# Replacements in an antibody Fv directed at a cadmium resistance regulatory protein

The target is the cadmium resistance regulatory protein of Bacillota: MDVLDKADITCDQTLVETDKVIKVSDFLDKPNIKKYFYALSKISDEKKLKIVFSLIAQESLCVCDIAYILDCSIATASHHLRKLYDENILGREKRGKMAYYFIKDDDLKELFAQLNK

The starting Fv, numbered sequentially along each chain, is: VH: DVQLQESGPSLVKPSQTLSLTCSVTGDSVALDDWSWIRKFPGNRLEYMGYVLIDGSTGYNPSLKSRISITRDTSKNQYYLDLNSVTTEDTATYYCANDFLDYWGQGTLVTVSA VL: DIVLTQSPATLSVTPGNSVSLSCRASQSIKISLHWYQQKSHESPRLLIKYKNRLESGIPSRFSGSGSGTDFTLSINSVETEDFGMYFCQQDYNGKPTFGGGTKLEIK

Structure prediction before any mutation:
Amino acid sequence: MDVLDKADITCDQTLVETDKVIKVSDFLDKPNIKKYFYALSKISDEKKLKIVFSLIAQESLCVCDIAYILDCSIATASHHLRKLYDENILGREKRGKMAYYFIKDDDLKELFAQLNK
Amino acid sequence: DVQLQESGPSLVKPSQTLSLTCSVTGDSVALDDWSWIRKFPGNRLEYMGYVLIDGSTGYNPSLKSRISITRDTSKNQYYLDLNSVTTEDTATYYCANDFLDYWGQGTLVTVSA
Amino acid sequence: DIVLTQSPATLSVTPGNSVSLSCRASQSIKISLHWYQQKSHESPRLLIKYKNRLESGIPSRFSGSGSGTDFTLSINSVETEDFGMYFCQQDYNGKPTFGGGTKLEIK
Repeated sequence: MDVLDKADITCDQTLVETDKVIKVSDFLDKPNIKKYFYALSKISDEKKLKIVFSLIAQESLCVCDIAYILDCSIATASHHLRKLYDENILGREKRGKMAYYFIKDDDLKELFAQLNK
Repeated sequence: DVQLQESGPSLVKPSQTLSLTCSVTGDSVALDDWSWIRKFPGNRLEYMGYVLIDGSTGYNPSLKSRISITRDTSKNQYYLDLNSVTTEDTATYYCANDFLDYWGQGTLVTVSA
Repeated sequence: DIVLTQSPATLSVTPGNSVSLSCRASQSIKISLHWYQQKSHESPRLLIKYKNRLESGIPSRFSGSGSGTDFTLSINSVETEDFGMYFCQQDYNGKPTFGGGTKLEIK
């Protein structure tokens, strides 16, 4: 694939280091990198990131725990949790009257596993 | 213990609005997500839609122009309105929490002339 | 929509024997498959969530397996109270759909 076709609008071709561009393009096309990039793009908002990091630290949390962690109302916490559930990031279950959430996206779990180090 | 109870008419005429109430005890309608499901003759189940803790709603696209789900947190109830019914809307209607682990007993609604 | 296909439609069994009920999804739903029991004139009862997590109060003779597109509910040593309808349900992408059901009846 001609890498220069992608840059022909805005960049002087004499400034492009084609071997670096090819290496980066090949890296971005790796299946694991594409999975992580897609997974991270789903949680790019600060509230979603804080929820996901909280659930890396604790396997499951109730909606009240999340509201305290985010310093927000239960309604606001539920809104963010619902979005993550709709996007297949989180699973959820009832334990008594309380709603609990957990990460079901294995790509995110794998990506963040090294945070314990 | 959480209990859900459907109430409303058992017979509705075509083109009318089907209105059902779900009364909840043992949980607060304001603090959970709630849904309506129906079961057609022949055992086909259809998820109809939800109302969330923040008051927002979502509806099955096949019903979006006809369905409304609302709640009254002071009465601890939530409601289904289905407009412009036809005989194909004959079903047993269930209220449930949106986790689908607590269901009402169901109420049969027949749509006929 | 994600279509769930259950088979067989009817399964006749003598109490004490074991059975397996199949649910197949039209696309991968990963682990987002749940199982319900519904007896005559009763509401659905959640048995298993997320393919193999047994709900509290459900007998251990019930188990679930599978992933992706093919899922199985197993009942080891069927008891008389187990007869009725069984539905699978998915919530992948936040829009629940249900299978057509399997009727478990006494042989």

The site spans a helical surface of the target, including I74, S78, R82 and Y85, and neighbouring strands and loops rich in basic residues. Heavy-chain aspartates pair with target R82, R92 and K94, while heavy-chain F99 lies against the strands. The light chain meets target Y85, N88, E93, F102 and K104. All structures and binding outcomes here are computed, and none has been tested experimentally. Each variant is compared with the reference, the best design up to that point.

## Heavy-chain L52K and Y102F, light-chain R53V

When these replacements enter the starting design, predicted binding declines sharply. No reliable complex emerges, so explanations are tentative. Heavy-chain K52 would place a positive charge beside target R82, while the other replacements remove groups that bond to the target's G96 backbone and E93.

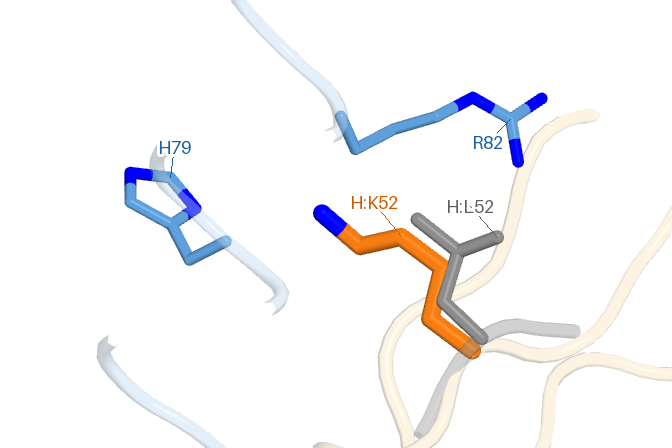
Heavy-chain L52K is shown near target H79 and R82, with the old side chain gray, the new one orange and target residues blue. The close-ups each come from a single predicted structure, whose polar contacts are dashed; some don't hold up in repeat predictions, and the text doesn't count them.

## Heavy-chain D98K, light-chain K49H and N93S

Upon these replacements, the complex is predicted to form much less readily, and its geometry is uncertain. In the reference, heavy-chain D98 in CDR-H3 forms salt bridges with target R82 and R92, which lysine would probably repel. Disturbed light-chain contacts with target E93 and N88 may also contribute.

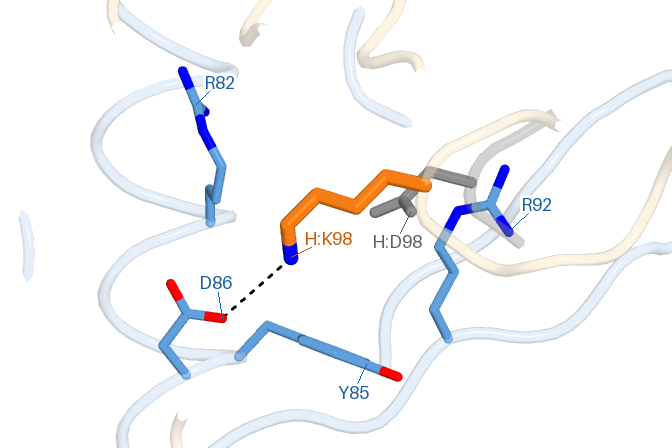
Heavy-chain D98K is shown with target R82, Y85, D86 and R92.

## Heavy-chain D27W and F99Y, light-chain Y92W

This variant is a stronger predicted binder than the reference and succeeds it. Heavy-chain D27 only grazes target K94, whereas W27 rests against target K97 and M98. Heavy-chain Y99 keeps the strand packing and adds a hydrogen bond to target Y101. Light-chain W92 still covers target N88, and the light-chain G94 backbone gains a bond to target R82. The benefit cannot be assigned to one replacement.

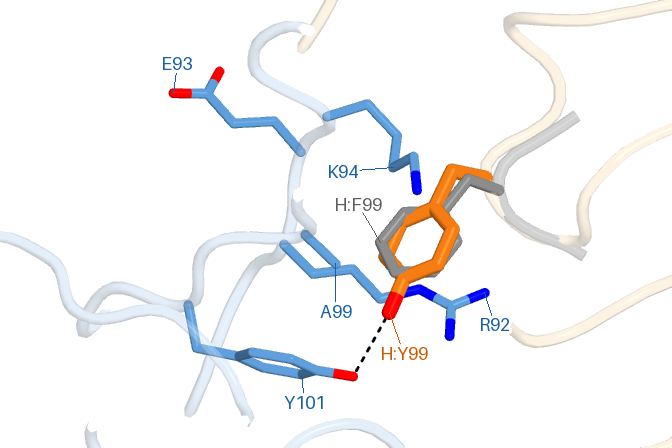
Heavy-chain F99Y is shown with target R92, E93, K94, A99 and Y101.

## Heavy-chain Y102E

Compared with the reference, heavy-chain Y102E produces tighter predicted binding and is carried forward. Tyrosine bonds to the backbone of target G96, whereas glutamate has no persistent partner, so direct contacts do not explain the gain. Longer-range attraction to target K94 and K97 is one possibility.

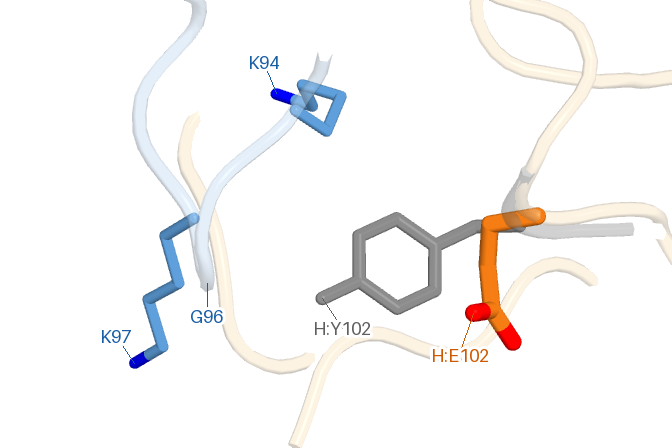
Heavy-chain Y102E is shown near target K94, G96 and K97.

## Light-chain Y50M, D91N and G94M

When these replacements are introduced, predicted binding falls steeply, leaving no dependable pose. Light-chain Y50 in CDR-L2 lies against target G91 and F102 and bonds to the target R92 backbone, a combination methionine cannot reproduce. The other replacements may disturb contacts with target Y85 and R82.

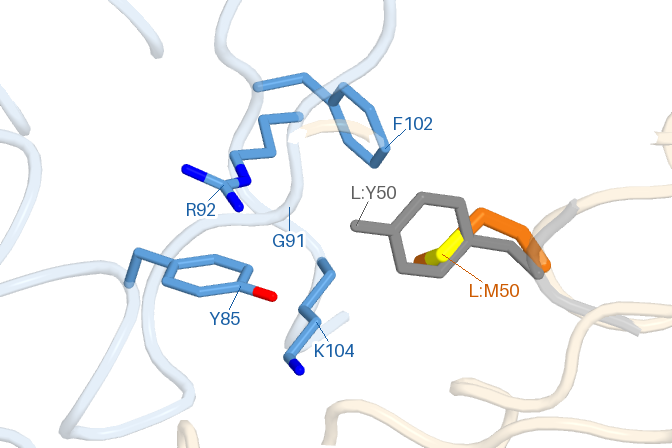
Light-chain Y50M is overlaid on the earlier design's pose near target G91, R92 and F102.

## Heavy-chain W27D and Y99F, light-chain W92Y

Upon these reversions, the modelled complex forms less readily. Packing against target K97 and M98 at heavy-chain position 27 disappears, as do the hydrogen bonds from heavy-chain Y99 to target Y101 and from light-chain G94 to target R82. The earlier aromatic replacements thus appear useful as a group with heavy-chain E102 present too.

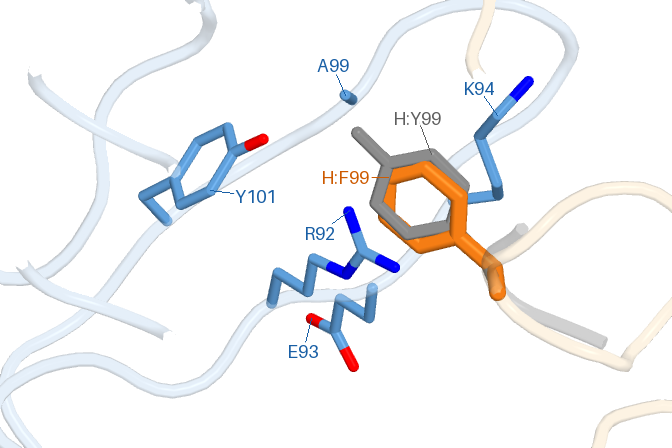
Heavy-chain Y99F is shown with target R92, K94, A99 and Y101.

## Heavy-chain D32Y, light-chain W92S and N93L

This variant is a weaker predicted binder than the reference. Heavy-chain Y32 exchanges a salt bridge to target K94 for packing and hydrogen bonds with target K94 and K97, while heavy-chain D101 and E102 take over the charge pairing. At target N88, light-chain S92 trades packing for a hydrogen bond, and L93 does the reverse. Heavy-chain Y99 loses its bond to target Y101. These mixed changes reveal no clear cause.

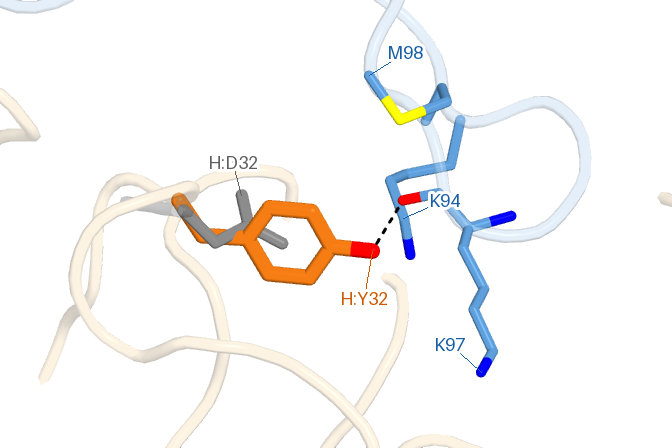
Heavy-chain D32Y is shown with target K94, K97 and M98.

## Heavy-chain G26R and D98G, light-chain Y50F

Relative to the reference, these replacements produce far looser predicted binding, without a trustworthy pose. They remove the carboxylate that pairs with target R82 and R92 and the hydroxyl that bonds to the target R92 backbone, and they place arginine near target K97. Any of these could be costly.

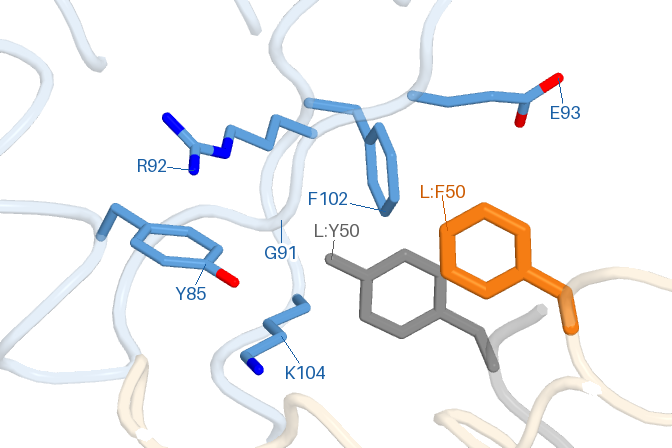
Light-chain Y50F is shown with target G91, R92 and F102.

## Heavy-chain Y50W, light-chain Y50G and N93Q

When these replacements enter the reference, predicted binding declines greatly, and the Fv cannot be placed reliably. Glycine strips away the light-chain ring that meets target G91 and F102, plausibly leaving a gap. The other, larger side chains may fit poorly at target R82 and N88.

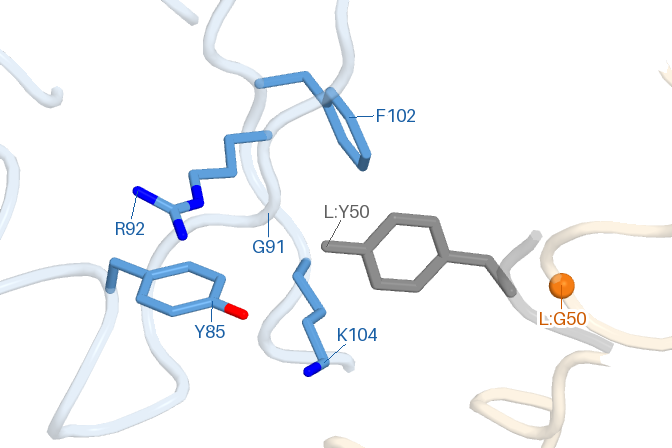
Light-chain Y50G is shown with target G91, R92 and F102.

## Heavy-chain W27D, L52F and Y99I

Upon these replacements, the complex is expected to form far less readily. Heavy-chain D27 pairs with target K94 instead of covering target K97 and M98, and heavy-chain F52 still meets target R82. Heavy-chain I99 contacts the strands but lacks the bond to target Y101. A branched side chain may cover this surface less well than a flat ring.

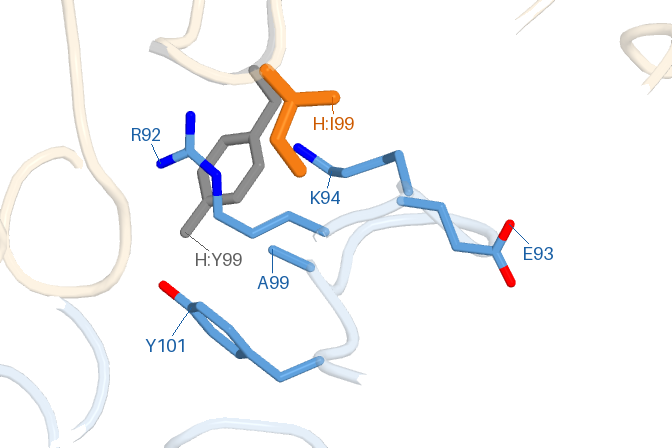
Heavy-chain Y99I is shown with target R92, K94, A99 and Y101.

## Heavy-chain N97Q, light-chain I31V and D91I

This variant is a much weaker predicted binder than the reference and has no well-defined pose. Isoleucine cannot supply the side-chain hydrogen bond from light-chain D91 to target Y85, a plausible cause. The milder replacements, beside target K94 and K104, cannot be excluded.

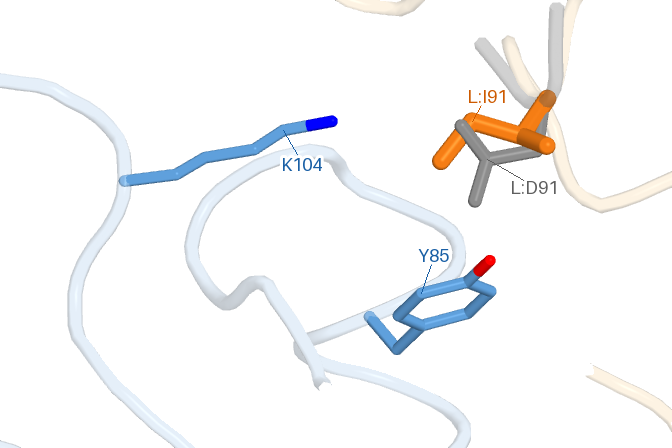
Light-chain D91I is shown with target Y85 and K104.

## Heavy-chain W27P, Y50S and D101Y

Compared with the reference, these replacements give much looser computed binding. Heavy-chain P27 and S50 lose their predecessors' packing against target K97, M98 and R82, and heavy-chain V2 and G26 also release target K97. Heavy-chain Y101 reaches target E93 as well as K94, apparently too little to compensate.

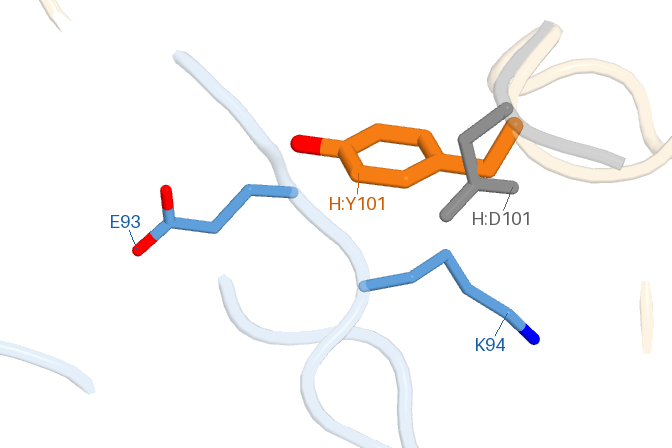
Heavy-chain D101Y is shown with target E93 and K94.

## Heavy-chain I53N

When heavy-chain I53N is introduced alone, predicted binding declines. The CDR-H2 isoleucine sits against target I74, A75 and S78, whereas asparagine offers only a hydrogen bond to S78. This helical patch seems to reward nonpolar coverage more than a polar bond, which must compete with water.

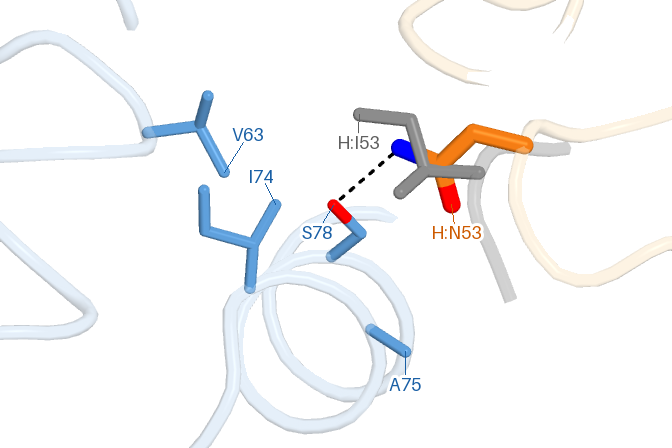
Heavy-chain I53N is shown with target V63, I74, A75 and S78.

## Heavy-chain W27D, D32L and L52I

Upon these replacements, the modelled complex forms more readily, and the variant becomes the reference. The salt bridge to target K94 moves from heavy-chain position 32 to 27, while L32 packs against target K94 and M98. Heavy-chain I52 keeps contact with target R82, heavy-chain I53 reaches target V63, and light-chain K49 pairs with target E93.

The gain comes although heavy-chain V2, Y99 and D101 lose contacts with target K97, Y101 and K94, respectively. Because W27D also occurs in poorer variants, it may suit CDR-H1 only when leucine takes over the nonpolar role, though no variant isolates this.

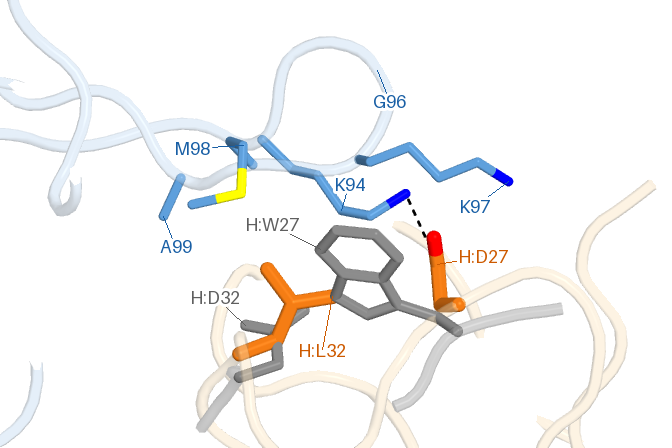
Heavy-chain W27D and D32L are shown with target K94, K97 and M98.

## Heavy-chain Y99I, light-chain S32N and W92F

This variant is a weaker predicted binder than the new reference. Heavy-chain I99 still meets the strands, light-chain F92 still covers target N88, and light-chain N32 bonds to target N88 as well as K104. However, light-chain K49 loses its salt bridge to target E93, D91 its packing against target Y85, and G94 its bond to target R82, suggesting a less well-seated light chain.

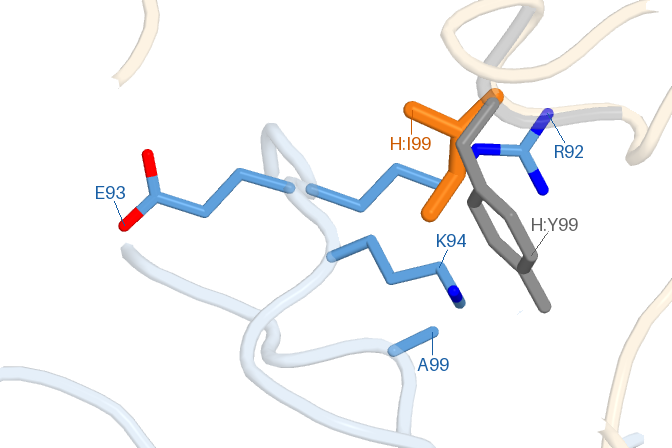
Heavy-chain Y99I is shown with target R92, E93, K94 and A99.

## Heavy-chain L31N and L32I, light-chain W92L

Against the reference, these replacements produce looser predicted binding. Heavy-chain N31 gives up marginal contacts, and light-chain L92 retains packing against target N88. Heavy-chain I32 meets target K94 but misses M98, and the salt bridges of heavy-chain D27 and light-chain K49 disappear. Shape may therefore matter alongside hydrophobicity at heavy-chain position 32.

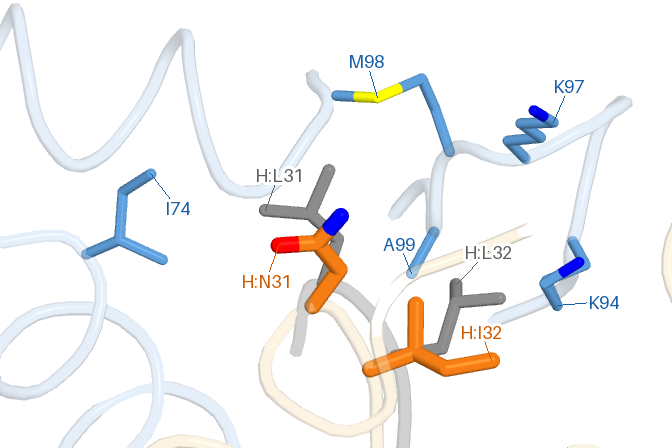
Heavy-chain L32I and L31N are shown with target I74, K94 and M98.

## Heavy-chain L31Y and I53F, light-chain Y50W

When these replacements are introduced, predicted binding drops markedly. Heavy-chain Y31 remains peripheral, while F53 meets target A75 in place of V63, I74 and S78. Light-chain W50 retains target F102 but loses target G91, K104 and the R92 backbone bond. Polar contacts appear at target H79, R82 and D86 as others vanish at K94 and K104, suggesting that the bulkier rings shift the fit.

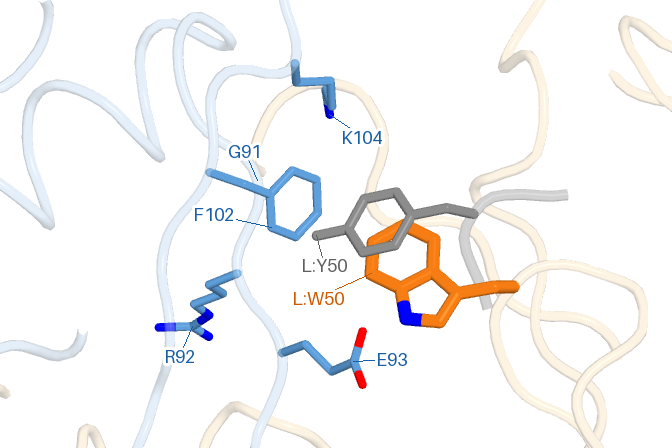
Light-chain Y50W is shown with target G91, R92, F102 and K104.

## Heavy-chain D32L, L52I, F99Y and Y102E with light-chain Y92W

The best design overall carries these replacements, with heavy-chain position 27 back to aspartate. Its interface is confidently modelled, and its predicted binding is far better than that of the starting Fv.

Its sequence is: VH: DVQLQESGPSLVKPSQTLSLTCSVTGDSVALLDWSWIRKFPGNRLEYMGYVIIDGSTGYNPSLKSRISITRDTSKNQYYLDLNSVTTEDTATYYCANDYLDEWGQGTLVTVSA VL: DIVLTQSPATLSVTPGNSVSLSCRASQSIKISLHWYQQKSHESPRLLIKYKNRLESGIPSRFSGSGSGTDFTLSINSVETEDFGMYFCQQDWNGKPTFGGGTKLEIK

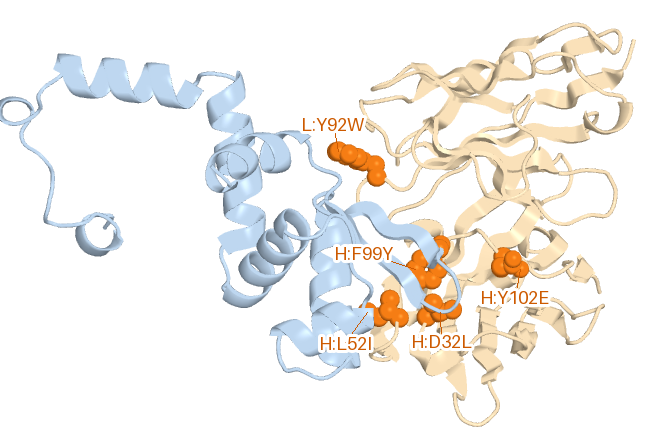
The final complex shows the target in pale blue, the binder in pale orange and side chains that differ from the start as orange spheres.

The predictions favor acidic side chains facing the target's basic residues: heavy-chain D98 at target R82 and R92, heavy-chain D33 at R92, and a CDR-H1 aspartate at K94. Heavy-chain E102 helps without a steady contact. Around these charges, they favor aliphatic packing from heavy-chain I53 on the helical patch and L32 at target M98, and aromatic packing from heavy-chain Y99 on the strands and Y50 at target R82. In the light chain, they favor Y50, which combines a ring with a bond to the target R92 backbone, D91 at target Y85, and W92 and N93 at target N88.

The predictions argue against a polar residue such as asparagine at heavy-chain position 53. Less directly, since the evidence comes from combined replacements, they also argue against adding positive charge near the target's arginines and lysines, removing the ring at heavy-chain position 99, or replacing heavy-chain D98, light-chain D91 or either chain's Y50.